# Side-chain requirements of a minibinder against a DNA primase/polymerase domain protein

The target is a DNA primase/polymerase bifunctional N-terminal domain-containing protein, of which the sequence here may represent one domain. Its binding site is largely helical, with aromatic side chains lying among acidic and basic ones.

Target sequence: MTADWHRALDNALQAAQLHGFHVIPLTVRKLPAIRSPHDKGHGCKGECGQLGHGIHDASSDPARIRAMFETARHATGYGIACGRPPHHLIGLDLDRKNGVNGVWELRKLAAQHEISVPRTVIISTPTGGFHAWWTGPADVKVPNRAGHLGPGIDVRGSGGYLVGPGSRSVRGLYALASPDDEVAVRPVPTKLLQLMTAGKDRPARPPMTDAKLHRTDGGRLLVGLVQFVLSSAQGQRNDRLFWASCKAFEHASAGRLDADAAAAALMRAAAVVGLPDSEAAATIGSARGEVLGAAK

Starting minibinder, 78 residues: MKEKFVEALKEGDSSKAKYYASRIVEDRIEENPEQAKEALLEALELIISLMREEGFSDEEIAYFLKGLLEMVAHEFSL

All structures and binding outcomes described here are computed, and none has been measured.

Initially, binder helix 2 meets target Asp239, Phe242, Glu250 and Glu290, among others, while helix 4 rests against target Phe228 and Trp243. Each mutant is made from, and compared with, the best design so far, called the reference. Mutations always refer to the binder.

## 1. Leu78→Phe

The predicted verdict on Leu78→Phe is that binding stays about level. Neither side chain at this terminal loop position holds a consistent contact, so the added ring apparently finds nothing to cover. The pose shifts, bringing binder Ala36 against target Leu213, and the starting design remains the reference.

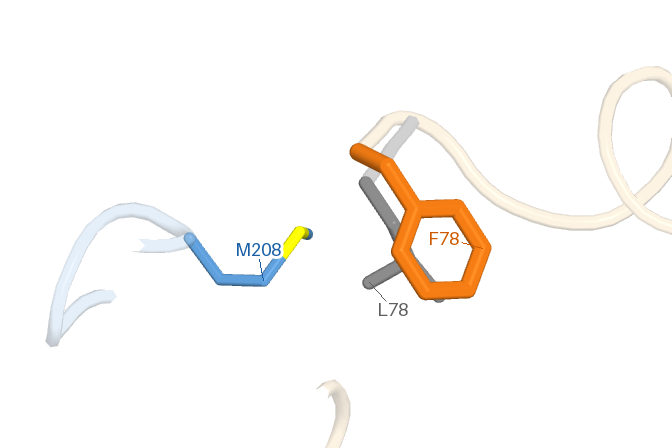
Leu78→Phe near target Met208, with the old binder overlaid on the new pose, the old side chain gray, the new one orange and target residues blue. The close-ups each come from a single predicted structure, whose polar contacts are dashed; a bond that most other predictions lack is treated as absent in the text.

## 2. Tyr20→Glu, Glu30→Ile and Glu70→Ala

Taken together, Tyr20→Glu, Glu30→Ile and Glu70→Ala leave modelled binding roughly steady. In helix 2, Tyr20 gives up packing and a hydrogen bond with target Glu290, and its replacement puts a like charge there. Position 30 makes no lasting contact. In helix 4, Glu70 loses a hydrogen bond to target Gln236 and a salt bridge to target Arg240. Something may offset these losses, perhaps the shift that brings binder Tyr19 onto target Glu290. The mutant is not kept.

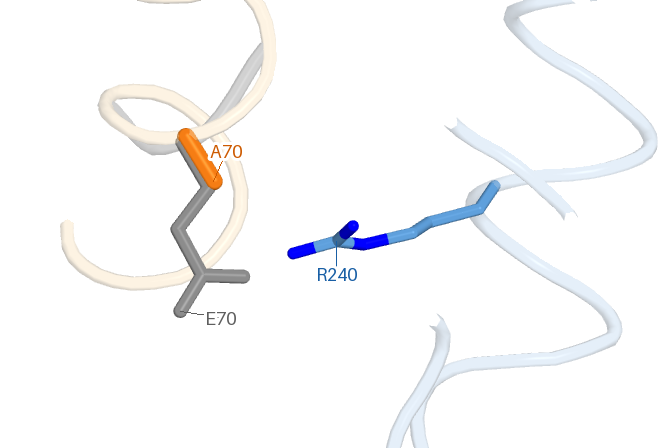
Glu70→Ala beside target Arg240.

## 3. Glu70→Ala

According to the model, Glu70→Ala alone probably raises affinity. The polar links to target Gln236 and Arg240 disappear, but the pose shifts and alanine settles against target Phe228. A small nonpolar group may let helix 4 sit better on that ring. The result also suggests that the other mutations in mutant 2 cancel this benefit. This mutant becomes the reference.

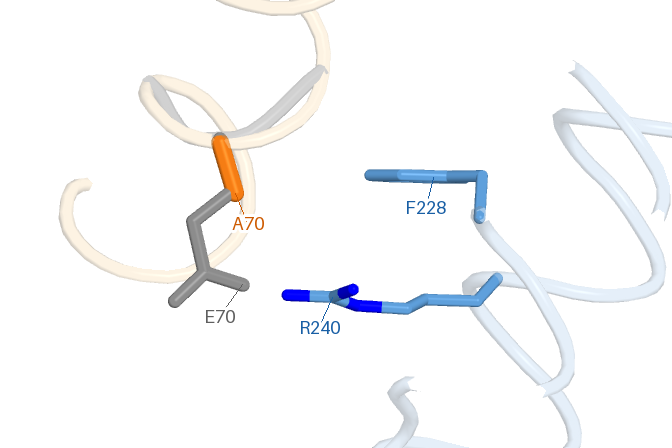
Glu70→Ala with target Phe228 and Arg240.

## 4. Tyr20→Leu, Glu34→Ala and Tyr63→Phe

The mutant carrying Tyr20→Leu, Glu34→Ala and Tyr63→Phe is probably indistinguishable from the reference in predicted binding. Leu20 cannot retain the hydrogen bond to target Glu290 and only grazes it. Loop position 34 stays unengaged, and position 63 loses a marginal contact with target Gly235. As the pose shifts, binder Tyr19 gains packing on target Trp243 and Glu290, while binder Lys18 loses packing on target Asp239. These changes may balance, and none is carried forward.

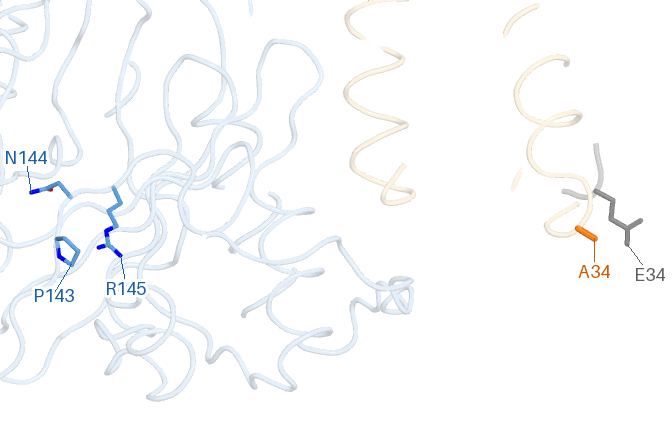
Glu34→Ala with target Pro143, Asn144 and Arg145.

## 5. Tyr20→Trp, Arg23→Tyr and Leu46→Phe

For Tyr20→Trp, Arg23→Tyr and Leu46→Phe, the computed verdict is a loss. Trp20 still hydrogen-bonds to target Glu290 but no longer lies against it, and Tyr23 forfeits the salt bridge from helix 2 to target Glu250. Phe46, in helix 3, merely brushes target Leu31. The missing charge pair is a plausible cause, although it is not tested alone. The reference stands.

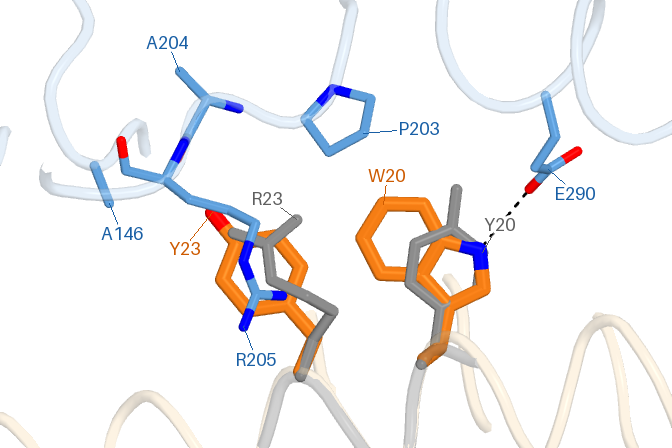
Tyr20→Trp and Arg23→Tyr with target residues including Arg205 and Glu290.

## 6. Ser15→Asp, Ala36→Thr, Glu45→Asp and Met71→Phe

With Ser15→Asp, Ala36→Thr, Glu45→Asp and Met71→Phe, predicted affinity is far lower than that of the reference. No reliable pose emerges, so only the former contacts guide interpretation. Binder Ser15 hydrogen-bonds to target Asp239, which would probably repel an aspartate. Binder Met71 fits among target Phe228, Asp239 and Trp243, where a rigid ring might clash. Positions 36 and 45 have no stable contacts to lose. The mutant is discarded.

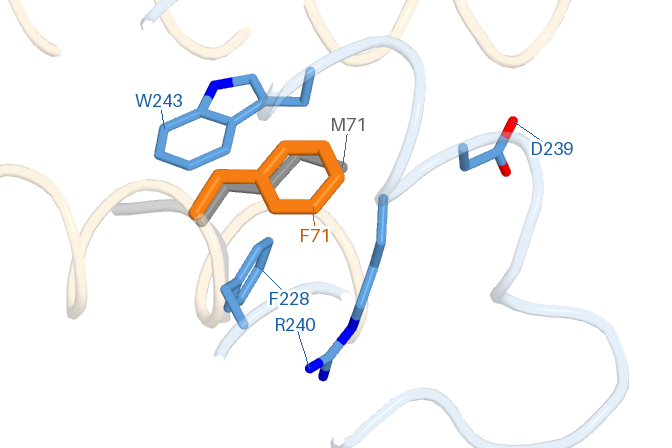
Met71→Phe overlaid on the earlier pose, with target Phe228, Asp239, Arg240 and Trp243.

## 7. Glu34→Gly, Lys37→Leu, Met71→Leu and Phe76→Tyr

The predicted verdict on Glu34→Gly, Lys37→Leu, Met71→Leu and Phe76→Tyr is that binding worsens greatly. The binder cannot be placed with confidence. Of the replaced residues, only Met71 has substantial contacts, while Phe76 just reaches target Lys212. Branched leucine may fit the aromatic patch less well than flexible methionine, though the other mutations could also disturb the binder's fold. None is retained.

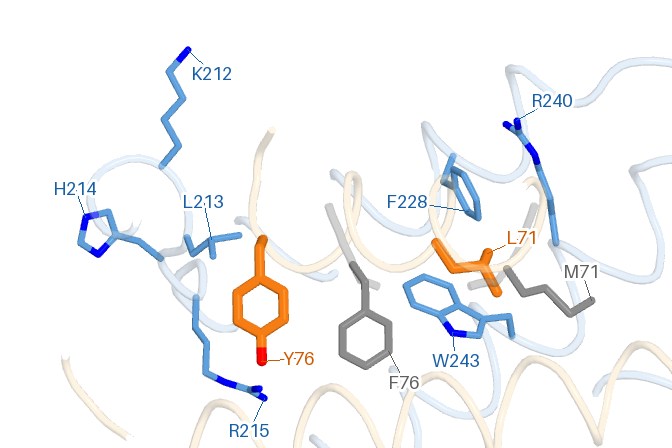
Met71→Leu and Phe76→Tyr with target residues including Lys212, Phe228 and Trp243.

## 8. Lys18→Asp, Arg23→His and Leu78→Phe

The upshot of Lys18→Asp, Arg23→His and Leu78→Phe is that modelled binding deteriorates sharply, leaving the pose uncertain. In the reference, binder Lys18 and Arg23 pair with target Asp239 and Glu250, respectively. Aspartate reverses the first charge, and the shorter, mostly neutral histidine largely removes the second. Since Leu78→Phe alone is neutral in mutant 1, the helix 2 mutations are the likelier cause. The reference is unchanged.

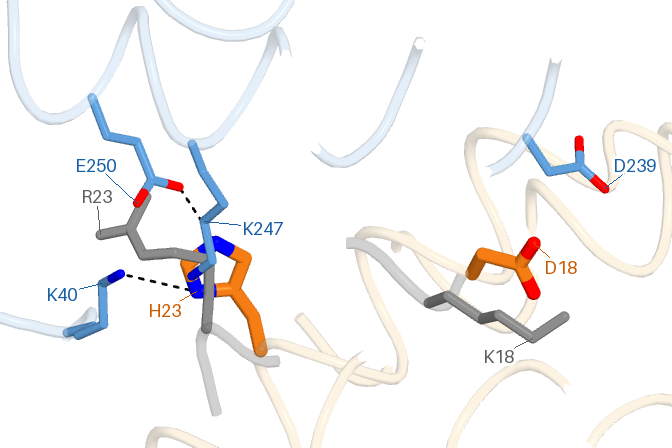
Arg23→His and Lys18→Asp with target Lys40, Asp239, Lys247 and Glu250.

## 9. Glu45→Met, Gly67→Glu and Glu75→Tyr

According to the model, Glu45→Met, Gly67→Glu and Glu75→Tyr together probably boost affinity. The binder adopts a different pose, in which Glu67 on helix 4 hydrogen-bonds to target Gln236 and forms a salt bridge with target Arg240. These are the former partners of Glu70, now reached from one turn away. Tyr75 preserves packing on target Trp243 and extends it to target Lys247, whereas position 45 remains unengaged. The helix 4 mutations offer the readiest explanation, but neither is isolated. All three enter the reference.

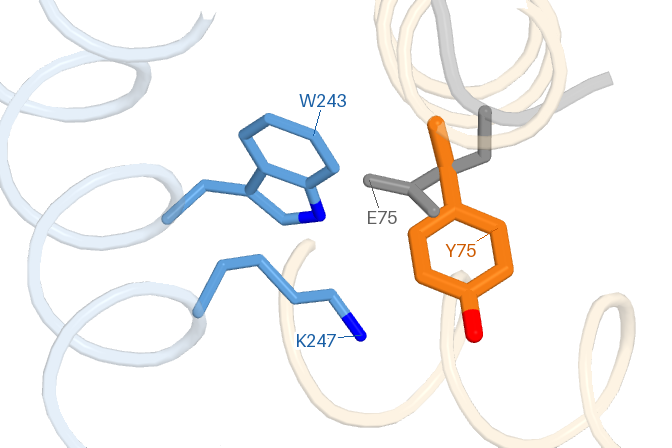
Glu75→Tyr with target Trp243 and Lys247.

## 10. Phe56→Ile

Phe56→Ile is predicted to bind about as tightly as the reference. This loop residue loses its contacts with target Trp104 and Arg107, which suggests that they contribute little. Elsewhere, binder Leu78 meets target Leu221, and binder Met71 leaves target Asp239. Phenylalanine stays in place.

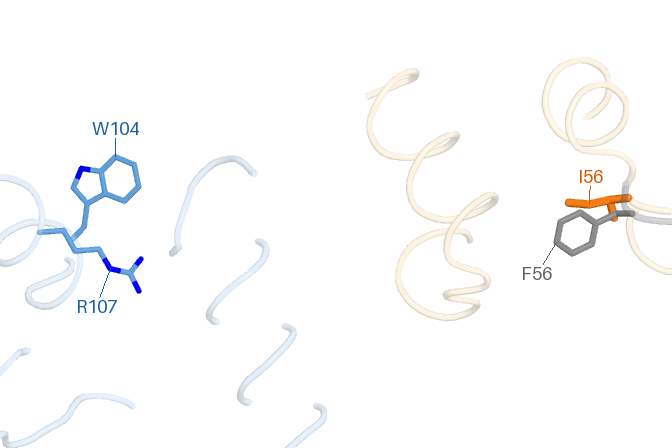
Phe56→Ile with target Trp104 and Arg107.

## 11. Phe64→Tyr

For Phe64→Tyr, the computed verdict is neutral. With the added hydroxyl, this helix 4 residue no longer rests on target Trp104, again suggesting a dispensable contact. In the shifted pose, binder Leu78 gains target Leu221 and binder Met71 loses target Arg240. The mutation is not adopted.

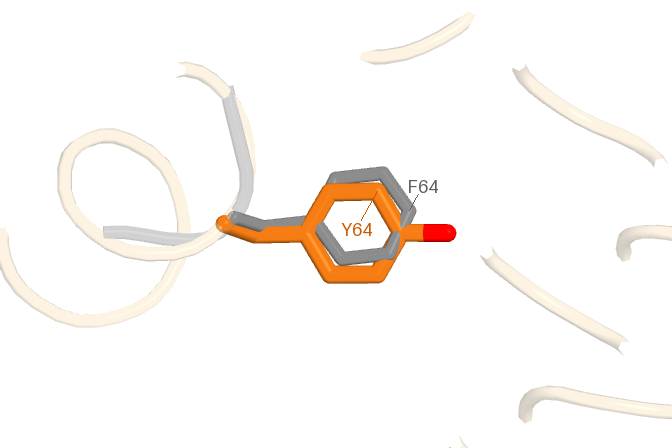
Phe64→Tyr, with no target residue near enough to draw.

## 12. Lys18→Tyr

With Lys18→Tyr, predicted affinity is far higher than that of the reference. This helix 2 position surrenders its salt bridge with target Asp239 but continues to lie against that residue. Binder Tyr75 gains a hydrogen bond to target His251 and binder Leu78 meets target Leu221, although binder His74 leaves target Trp243.

Exposed salt bridges often yield little once the cost of shedding water is paid, and a broad ring may cover this surface better. If Lys18→Asp contributes to the loss in mutant 8, repulsion or lost packing is therefore a likelier reason than the absent positive charge. This mutant becomes the reference.

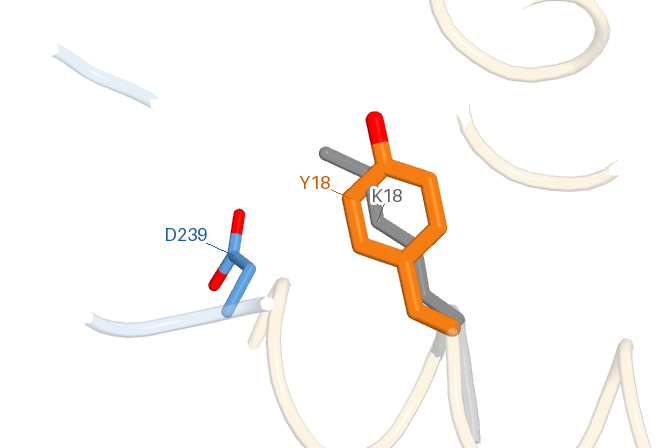
Lys18→Tyr beside target Asp239.

## 13. Met51→Ala

The predicted verdict on Met51→Ala is that binding worsens. Neither residue at this helix 3 position engages the target, so direct contacts do not explain the result. The pose shifts, perhaps because methionine helps to support the binder's own helices. Met51 is retained.

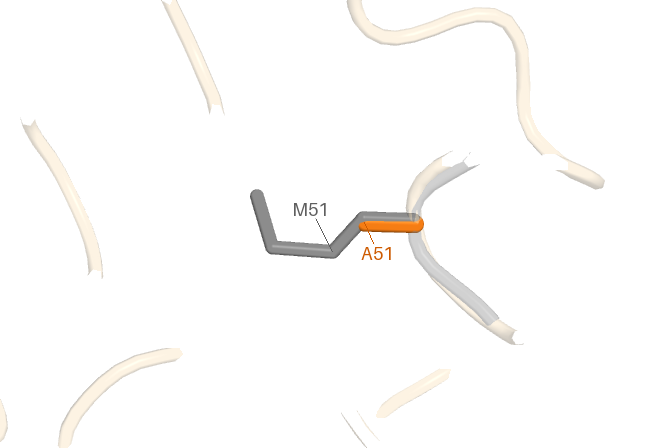
Met51→Ala, with no target residue within drawing distance.

## 14. Glu7→Arg, Leu44→Gln, Glu54→Gln and Phe56→Tyr

The upshot of Glu7→Arg, Leu44→Gln, Glu54→Gln and Phe56→Tyr is that modelled binding improves. These positions lie in helix 1, helix 3 and the following loop, and none holds a persistent target contact in either the current reference or the mutant. At target Glu290, binder Tyr19 gains packing while binder Lys16 loses both packing and its salt bridge. The contacts give no clear explanation, though a less negative binder surface might contribute. All four mutations are carried forward.

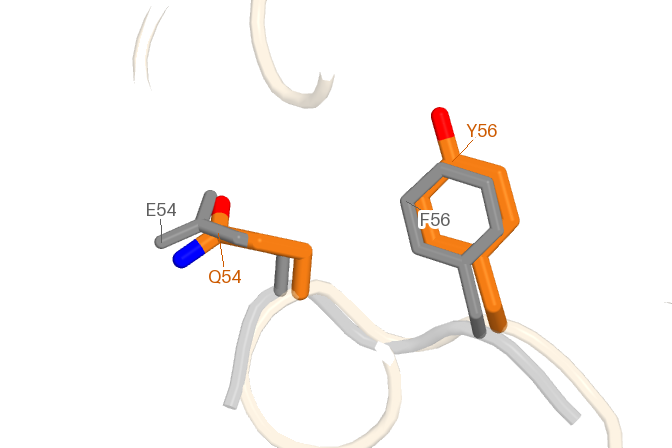
Phe56→Tyr and Glu54→Gln, with no target residue close enough to show.

## 15. Leu78→Trp

According to the model, Leu78→Trp probably lowers affinity by a large margin. Binder Leu78 now nestles against target Leu221, Gly224 and Leu225. Tryptophan keeps both leucines and reaches target Trp243, but leaves Gly224. The pose shifts, separating binder Ala70 from target Phe228 and breaking the salt bridge between binder Asp27 and target Arg35. The bulky indole appears to displace the binder, and the mutation is rejected.

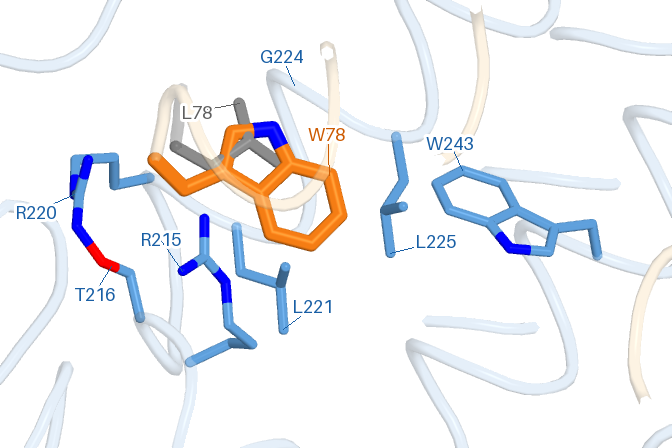
Leu78→Trp with target residues including Leu221, Gly224, Leu225 and Trp243.

## 16. Leu78→Asn

Leu78→Asn is predicted to bind far more loosely than the reference. The polar amide only skims target Leu221 and Gly224 and loses target Leu225, consistent with a poor match to a nonpolar patch. Binder Ala70 again leaves target Phe228, and binder Tyr75 loses its hydrogen bonds to target Arg29 and His251. The tolerance of phenylalanine in mutant 1 probably reflects a pose in which position 78 is not yet engaged. Leucine is kept.

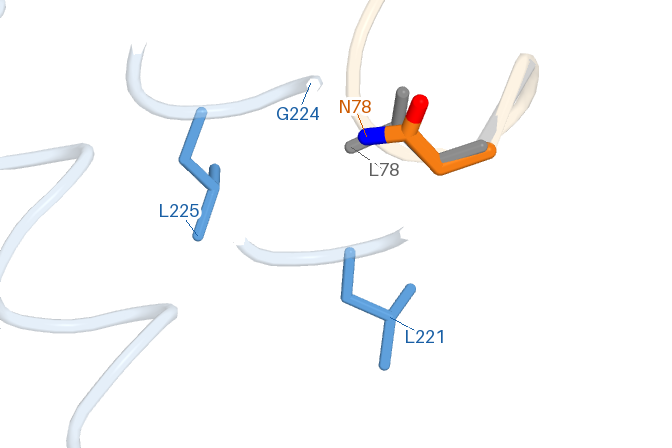
Leu78→Asn with target Leu221, Gly224 and Leu225.

## The resulting design and what the target favors

The best design is mutant 14, which has a confidently modelled interface and is predicted to bind far better than the start. It carries Glu7→Arg, Lys18→Tyr, Leu44→Gln, Glu45→Met, Glu54→Gln, Phe56→Tyr, Gly67→Glu, Glu70→Ala and Glu75→Tyr.

Final sequence: MKEKFVRALKEGDSSKAYYYASRIVEDRIEENPEQAKEALLEAQMLIISLMREQGYSDEEIAYFLKELLAMVAHYFSL

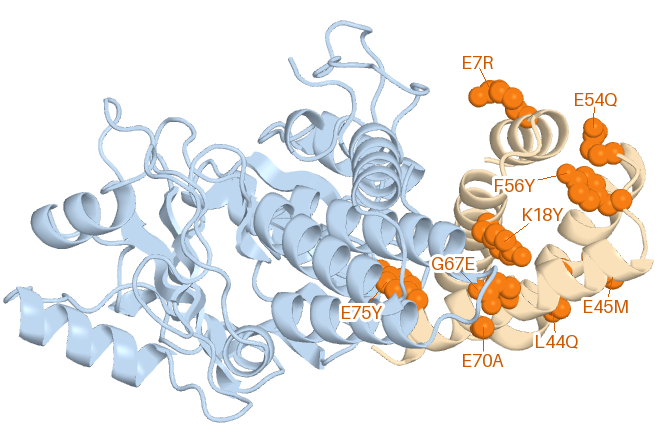
The final complex, with the target pale blue, the binder pale orange and side chains that differ from the start as orange spheres.

The predictions favor an interface carried by binder helices 2 and 4 and the terminal residue. On helix 2, the clearest preference is for tyrosine at position 18, against target Asp239. The favored design also keeps a small hydrogen-bonding serine at 15 for the same aspartate, Tyr19 across target Phe242 and Cys246, and a positive Arg23 opposite target Glu250, although none of these is tested alone. Position 20 appears more tolerant.

On helix 4, the predictions favor a small alanine at 70 against target Phe228. Evidence from combined mutations supports flexible methionine at 71 and tyrosine at 75 around target Trp243, with glutamate at 67 facing target Arg240. Position 78, once engaged, is best served by a medium-sized nonpolar leucine among the residues tried.

The predictions argue against a very bulky or polar residue at 78 and against shortening Met51 to alanine, even though it lies outside the interface. Less certainly, they also discourage acidic side chains facing target Asp239 and the replacement of binder Arg23 or Met71.